User: The target is an EexN family lipoprotein, or possibly one domain of it: MMPSHKAHCGLLIAFLTLFMTACSSNPPVTPPSDLLNDCPHAAAPDRTNAGLANYVKAEQDALDNCNADKAALRAWASKISPAS

The starting design is a 73-residue minibinder: MSILEAVELQLEFMDKQRKMLKRIQKYLEAASNGEADGDADEAYELAEKLIRAQKKFMKAMKKGELPPDEFKF

In silico complex, binder last:
């Protein structure tokens, strides 16, 4: 058993106390900014079947991407919530 | 309104948007098969209503207000 090990534990406890005091100062809890962006949407369609088909595909892709962002934001919010 | 509640409302609205896009897609598939019951005007009107609902929803969410149900149009 090394006595320096106990001396380091004493120093670590002092530093831990300082860190715990700093951590007890409540850090700002902000959601990840990339998850707060507006969902991008497809441009308005042309009044044609081809334009509407392109719009549907582009908007479905946009919703899928936004859903992934909002699902990640929901998971983040659930971790901060004390209920679970 | 909490962040979690706001996200749940947004995910719910996105599901309604997907349902509307499937309605438009159904019209286009029927038109592609030569079996369309109507022309593209109805499908285009649905797309316009969707775009307006998206804008109103995002505006309400930025204010922290409950969004209206824009799919009644």
């Amino acid at each position: 058993m090394m006595p320096s090990h106990k001396a380091h534990c004493g120093l670590l406890i002092a530093f831990l106390t300082l860190f715990m005091t700093a951590c007890s100062s409540n850090p700002p809890v902000t959601p990840p900014s990339d998850l707060l962006n507006d969902c991008p949407h497809a441009a308005a369609p042309d009044r044609t079947n081809a334009g509407l088909a392109n719009y549907v595909k582009a908007e479905q892709d946009a919703l899928d991407n936004c859903n992934a962002d909002k699902a990640a934001l929901r998971a983040w919010a659930s971790k901060i919530s004390p209920a679970s | 309104m909490s962040i979690l509640e706001a996200v749940e409302l947004q995910l719910e609205f996105m599901d309604k948007q997907r349902k509307m896009l499937k309605r438009i897609q159904k019209y286009l598939e029927a038109a592609s098969n030569g079996e369309a019951d109507g022309d593209a005007d109805e499908a285009y009107e649905l797309a316009e209503k969707l775009i307006r609902a998206q804008k109103k929803f995002m505006k309400a969410m930025k204010k922290g207000e409950l969004p209206p149900d824009e799919f009644k149009f």

Where does it sit?

Expert: The binder's first helix runs along a largely helical stretch of the target, from Leu73 and Arg74 past Leu63 to Val56 and Leu52. Its second helix covers the target's Tyr55 and the loop from His41 to Arg47. Every structure and binding outcome here is a computed prediction, not a measurement. Each trial modifies the best binder so far, called the reference.

User: Does the variant with Leu4 to Phe, Gln10 to Leu, Met14 to Phe and Leu21 to Asn outperform the starting design?

Expert: No, it is predicted to bind far worse. In the reference, binder Met14 lies against the target's Leu63, Cys66 and Asn67, and binder Leu21 against Tyr55, Val56, Glu59 and Gln60. A rigid ring may crowd the first patch and a polar amide may suit the second poorly, but the variant cannot be placed reliably enough to tell.

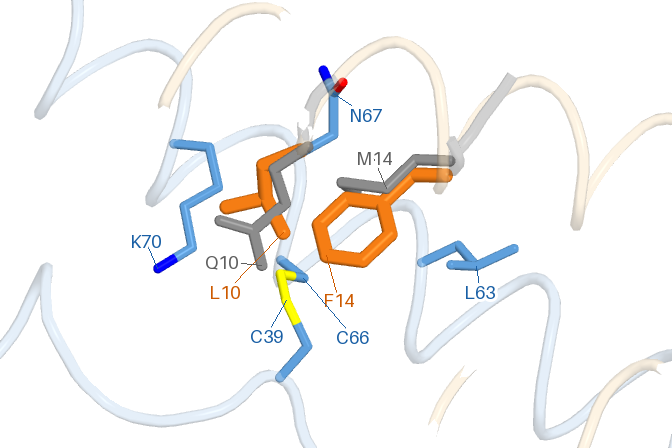
Met14 to Phe and Gln10 to Leu are laid onto the earlier pose, with old side chains gray, new ones orange, and target residues including Leu63 and Lys70 blue. The close-ups each come from a single predicted structure, whose polar contacts are dashed; the text goes by what most predictions agree on, which may be fewer bonds.

User: How do Ile3 to Leu, Met14 to Ile, Met58 to Ala and Met61 to Asn affect recognition of the target?

Expert: Predicted recognition improves, and this variant becomes the reference. Binder Ile3 reaches only the target's Pro31, whereas leucine adds Leu73 and Trp76. Binder Ile14 keeps methionine's partners, position 58 makes no lasting contact, and Asn61 just grazes the target's Asp38. Wider nonpolar packing at position 3 is a plausible cause, though it is not tested alone.

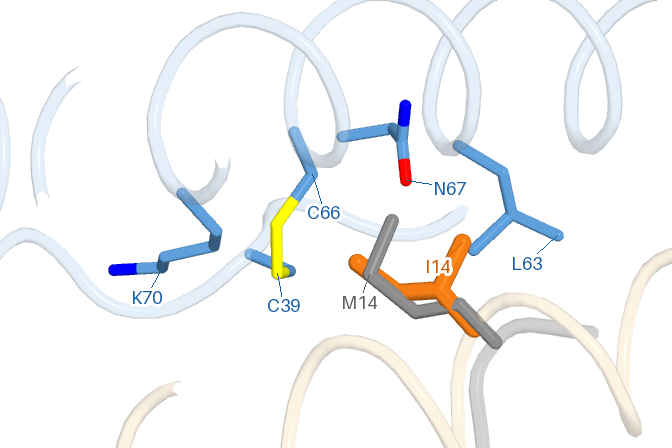
Met14 to Ile is shown beside the target's Leu63, Cys66 and Asn67.

User: Tell me whether Glu8 to Leu, Gln10 to Tyr, Ile14 to Tyr and Ile24 to Val affect binding.

Expert: They seem to: predicted binding weakens. Binder position 8 loses its salt bridge to the target's Arg74, and Tyr14 trades the target's Leu63 and Asn67 for Cys39 and Lys70. Position 10 moves from Lys70 to the target's Leu36, while position 24 stays on Val56. The whole binder shifts, perhaps to accommodate the two rings.

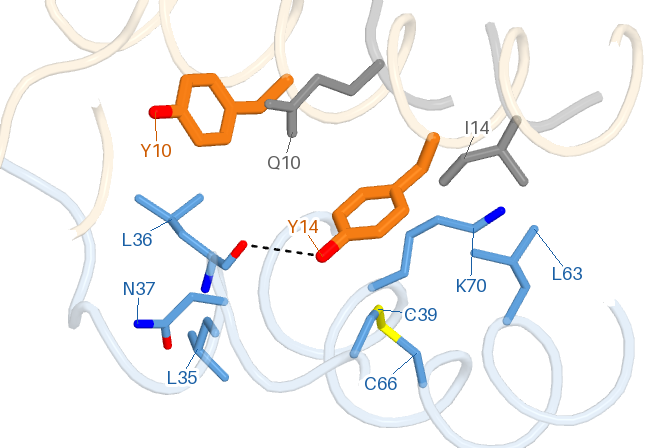
Ile14 to Tyr and Gln10 to Tyr appear with the target's Leu36, Cys39, Cys66 and Lys70.

User: My budget only covers variants that improve binding. Does one with Lys16 to Arg, Arg18 to Leu, Asn33 to Ala and Ala40 to Met qualify?

Expert: It doesn't; predicted binding is flat. Binder position 18 exchanges a salt bridge with the target's Asp64 for packing against Gln60 and Leu63, possibly an even trade. Binder Met40 reaches further than alanine, onto the target's Thr48, Asn49 and Leu52, without evident benefit. Positions 16 and 33 stay off the interface.

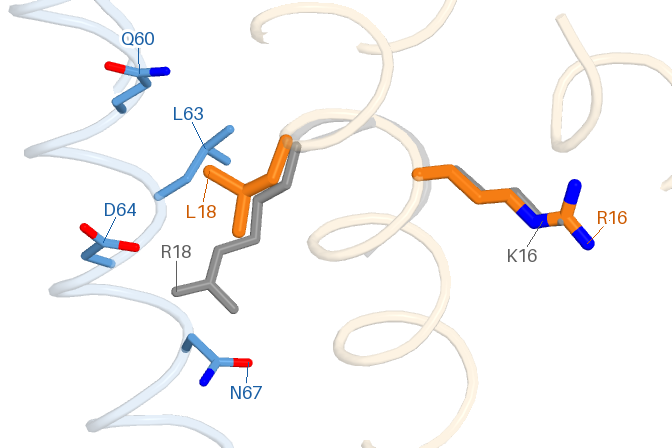
Arg18 to Leu and Lys16 to Arg are drawn with the target's Gln60, Leu63 and Asp64.

User: Does the variant with Glu8 to Asp, Leu28 to Ile, Tyr44 to Phe and Glu48 to Met outperform the reference?

Expert: No, they are predicted to perform alike. The shorter acid still pairs with the target's Arg74, and isoleucine keeps the target's Leu52 and Ala53 while losing Asn49. Binder Phe44 covers the target's Pro45 to Arg47 and Leu52, suggesting that the tyrosine hydroxyl is dispensable. Binder Met48 also leans on Pro45.

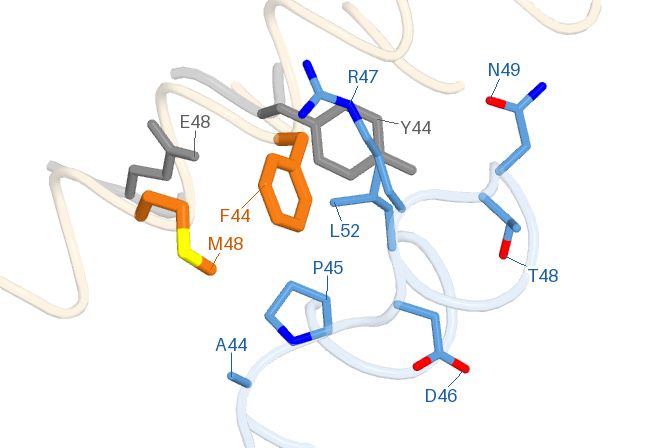
Tyr44 to Phe and Glu48 to Met are shown by the target's Pro45, Arg47 and Leu52.

User: Help me understand what Ile14 to Ser, Gln25 to Phe, Leu28 to Ser and Gln54 to Met do to recognition.

Expert: Predicted recognition suffers badly, and no dependable pose emerges. The small, polar serines replace side chains that cover the target's Leu63 and Leu52. Methionine cannot reproduce binder Gln54's hydrogen bonds to the target's His41 and Glu59, and phenylalanine adds bulk near its Val56. Any of these could contribute.

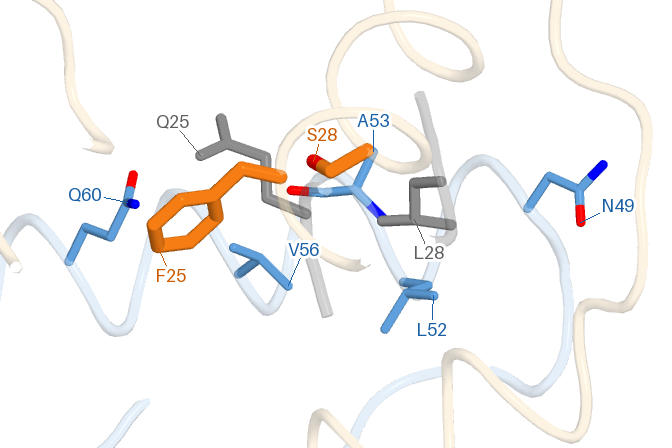
Leu28 to Ser and Gln25 to Phe appear with the target's Leu52, Ala53, Val56 and Gln60.

User: Do Leu4 to Glu, Tyr44 to Phe and Ile51 to Met affect binding?

Expert: They don't appear to in the prediction. Binder position 4 moves from the target's Arg74 to Ala77, forming no salt bridge. Phenylalanine adds the target's Thr48, and methionine adds Pro45 to Ala44 and Tyr55. These gains may be offset as binder Asp41 loses the target's Arg47 and binder Leu50 loses Tyr55.

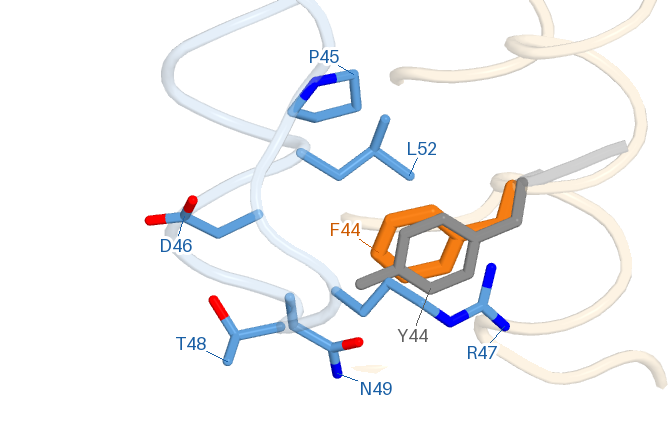
Tyr44 to Phe is shown with the target's Arg47, Thr48 and Leu52.

User: Does a variant with Leu11 to Glu, Gln17 to Gly, Leu21 to Asn and Leu28 to His earn a place in my budget?

Expert: It doesn't; predicted binding drops sharply. All three leucine replacements make polar contacts with the target: glutamate with Arg74, asparagine with the Val56 backbone and histidine with the Asn49 backbone. But packing thins at each, glycine nearly lets go of the target's Leu63, and binder Glu8 loses its salt bridge. Polar groups must shed water to bind, so the new bonds probably fail to repay the lost hydrophobic contact.

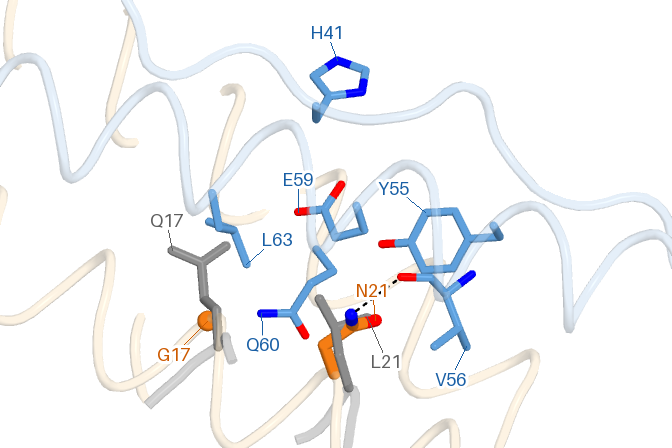
Leu21 to Asn and Gln17 to Gly are drawn with the target's Val56, Glu59 and Leu63.

User: Do Leu3 to Asn, Gln10 to Leu, Gln25 to Glu and Glu48 to Ala together beat the reference?

Expert: No, the variant is predicted to underperform by a wide margin. Binder position 3 abandons the target's Pro31, Leu73 and Trp76 for Thr30. The other changes look milder: leucine keeps the target's Lys70, glutamate hydrogen-bonds to Gln60, and alanine gives up a faint touch on Arg47. Losing the nonpolar cluster is the likeliest explanation.

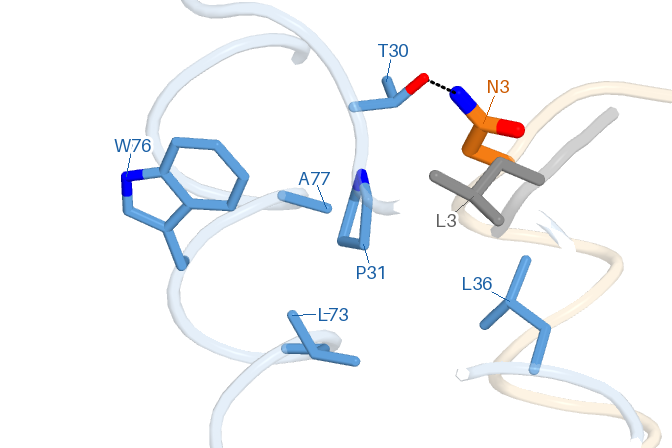
Leu3 to Asn appears with the target's Thr30, Pro31, Leu73 and Trp76.

User: What happens to recognition with Leu21 to Phe, Ile24 to Phe and Ala47 to Lys?

Expert: It is predicted to suffer greatly. In the reference, binder Leu21 and Ile24 share the target's Val56, and binder Ala47 rests against the target's Tyr55. All three replacements are larger, so crowding is plausible, although the variant's placement is too uncertain to show new contacts.

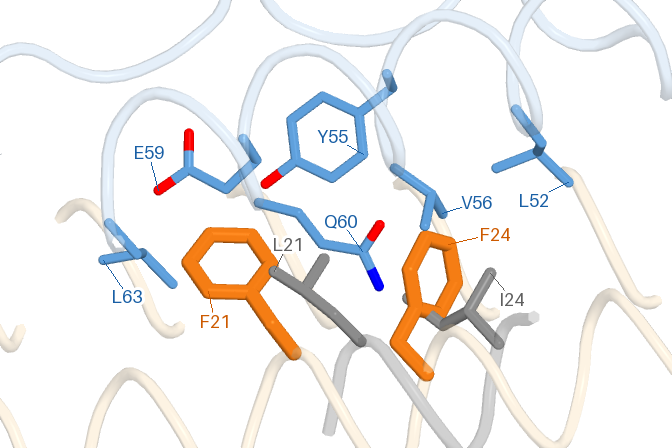
Leu21 to Phe and Ile24 to Phe are laid onto the earlier pose by the target's Tyr55 and Val56.

User: Tell me whether Gln10 to Trp, Arg18 to Met and Ala31 to Tyr change binding.

Expert: Apparently not; computed binding is about the same. Tryptophan keeps the target's Lys70 and adds Cys39, methionine replaces the Asp64 salt bridge with packing against Gln60, Leu63 and Asp64, and tyrosine firms up a glancing contact with Asn49. These binder positions seem to have room, but added contact need not bring a gain.

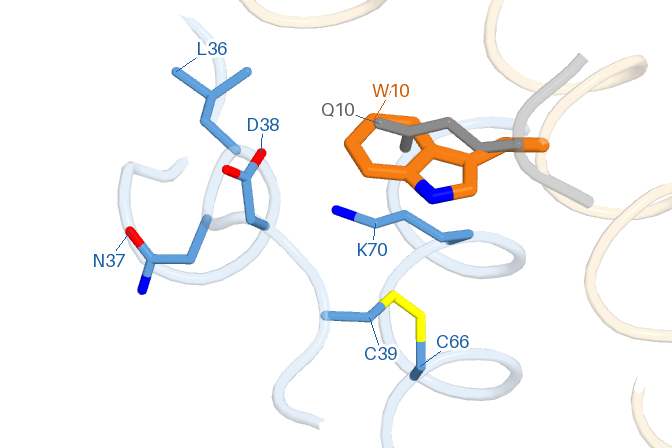
Gln10 to Trp is shown beside the target's Cys39 and Lys70.

User: Is a variant with Leu21 to Val, Leu28 to Tyr and Tyr44 to Leu worth funding as an improvement?

Expert: No; predicted binding stays level. Valine loses the target's Tyr55 but keeps Val56, Glu59 and Gln60. Binder Tyr28 still covers the target's Leu52 and Ala53, and binder Leu44 keeps the target's Arg47 and Leu52. Preserving nonpolar coverage may be why these new shapes are tolerated.

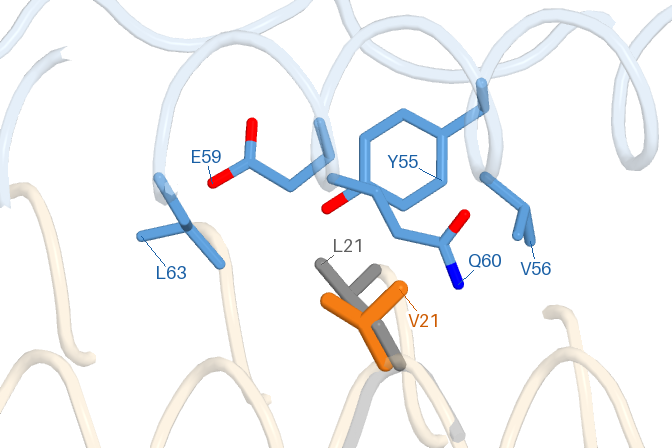
Leu21 to Val is drawn with the target's Tyr55, Val56, Glu59 and Gln60.

User: Does the variant with Leu3 to Ile, Leu21 to Phe, Leu28 to Trp and Tyr44 to Met outperform the reference?

Expert: No, its predicted binding is far worse, with no trustworthy pose. Isoleucine may undo the reach to the target's Leu73 and Trp76, and the new side chains at 28 and 44 may fit poorly around its Leu52. Both variants with binder Phe21 fare badly, hinting at limited room by the target's Val56, though neither isolates that substitution.

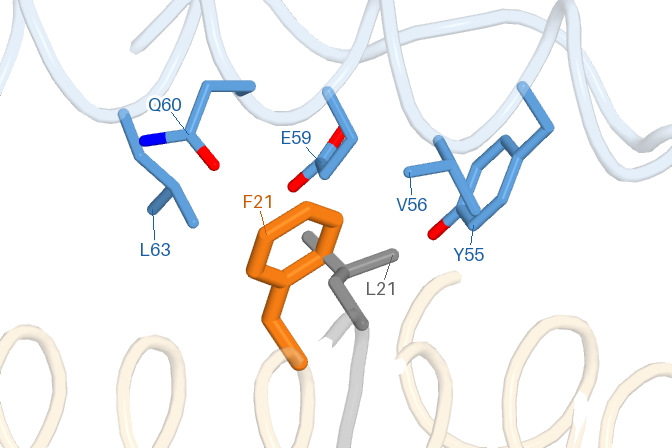
Leu21 to Phe appears with the target's Tyr55, Val56 and Gln60.

User: I wonder how Leu4 to Val, Arg18 to Leu and Ala47 to Asn influence recognition.

Expert: Modelled recognition looks essentially the same. Valine loses the target's Arg74, leucine again swaps Asp64 for Gln60 and Leu63, and asparagine touches Leu52 as well as Tyr55. Binder Leu50 and Ile51 both leave Tyr55, so gains and losses may cancel.

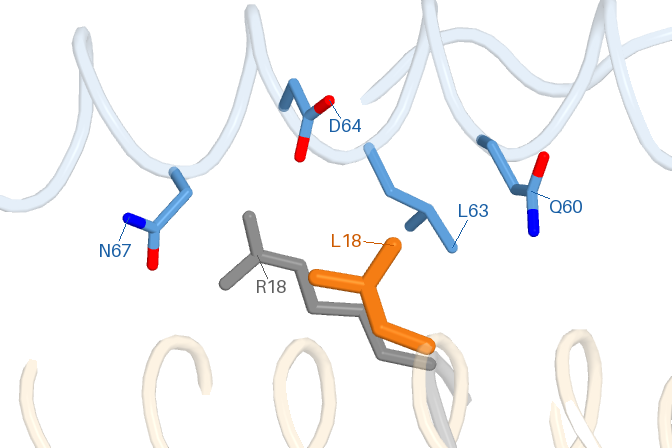
Arg18 to Leu is shown with the target's Gln60, Leu63 and Asp64.

User: Do Leu3 to Asn, Leu50 to Ala and Ile51 to Asp make a difference to binding?

Expert: They seem to: predicted binding weakens greatly. Binder Asn3 loses the target's Leu73 and Trp76 and only brushes Pro31. Binder Ala50 and Asp51 scarcely reach the target's Tyr55, which their predecessors pack against. Stripping hydrophobic contact from two separate patches probably explains the drop.

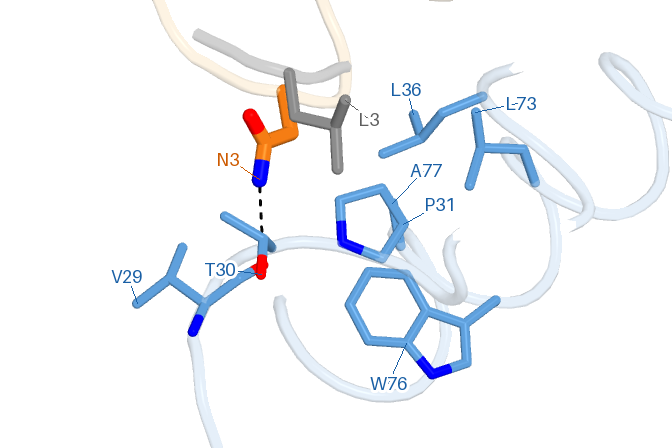
Leu3 to Asn is drawn with the target's Pro31, Leu73 and Trp76.

User: Does a variant with Leu4 to Glu, Val7 to Leu, Glu8 to Asp and Ile51 to Met qualify for my budget?

Expert: It qualifies; predicted binding goes up, making it the new reference. Binder Glu4 now joins Asp8 in salt bridges to the target's Arg74, and also hydrogen-bonds to its Ser81. Position 7 trades the target's Lys70 for Leu36, and position 51 trades Tyr55 for Pro45. Only Val7 to Leu is absent from earlier neutral variants, but the two acids are also newly combined, so either the packing or the charge pairing could be responsible.

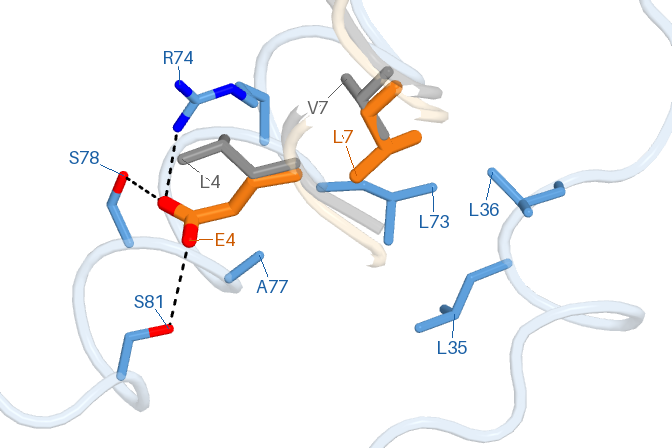
Val7 to Leu and Leu4 to Glu appear with the target's Leu36, Leu73, Arg74 and Ser81.

User: Does adding Arg18 to Leu, Tyr44 to Phe and Glu65 to Lys outperform that reference?

Expert: Yes, the variant is predicted to bind better and becomes the reference. Binder Leu18 gives up the target's Asp64 and Asn67 and lies against Gln60 and Leu63. Binder Phe44 keeps the target's Arg47 and Leu52, exchanging Pro45 and Asp46 for Thr48. Lys65, in a binder loop, has no lasting target contact. The first two substitutions also occur in neutral variants, and the contacts don't clearly explain this gain.

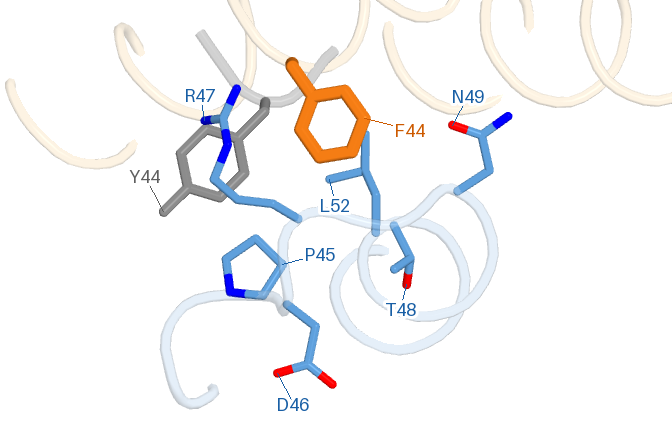
Tyr44 to Phe is shown beside the target's Pro45, Arg47, Thr48 and Leu52.

User: Which design is best overall?

Expert: That last variant, predicted to bind far better than the start and with a confidently modelled interface: MSLEEALDLQLEFIDKQLKMLKRIQKYLEAASNGEADGDADEAFELAEKLMRAQKKFAKANKKGKLPPDEFKF

It carries Leu3, Glu4, Leu7, Asp8, Ile14, Leu18, Phe44, Met51, Ala58, Asn61 and Lys65 as its substitutions.

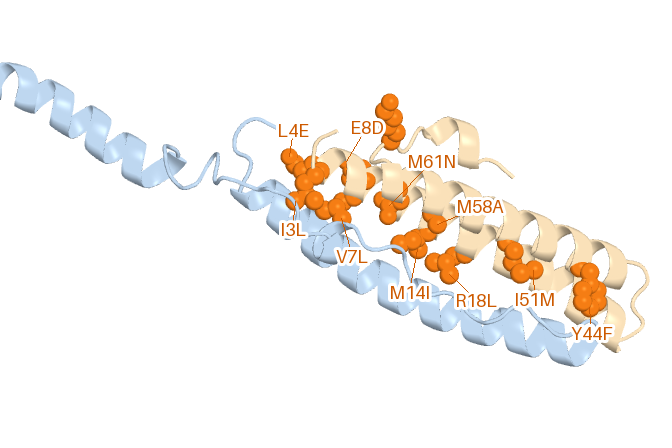
The final complex has the target in pale blue and the binder in pale orange, with side chains that differ from the start as orange spheres.

User: What does this target want from a binder?

Expert: The predictions favor a stripe of medium-sized aliphatic side chains along the first helix. Leucines at binder positions 3 and 7 cover the target's Pro31, Leu36 and Leu73. Binder Leu11 lies on the target's Lys70 and Arg74, binder Ile14 and Leu18 flank its Leu63, and binder Leu21, Ile24 and Leu28 cover its Val56 and Leu52. On the second helix, positions 44 and 51 suit nonpolar side chains against the target's loop and Tyr55.

Around that stripe, the favored design has acids at 4 and 8 facing the target's Arg74, and glutamine at 54 bonding to its His41 and Glu59. Positions 18, 28 and 44 accept several shapes.

Because substitutions come in groups, individual cautions are inferences. The predictions disfavor polar replacements at 3, 11, 14, 21, 28 and 51, even where new hydrogen bonds form, and aromatic rings at 14 and 21.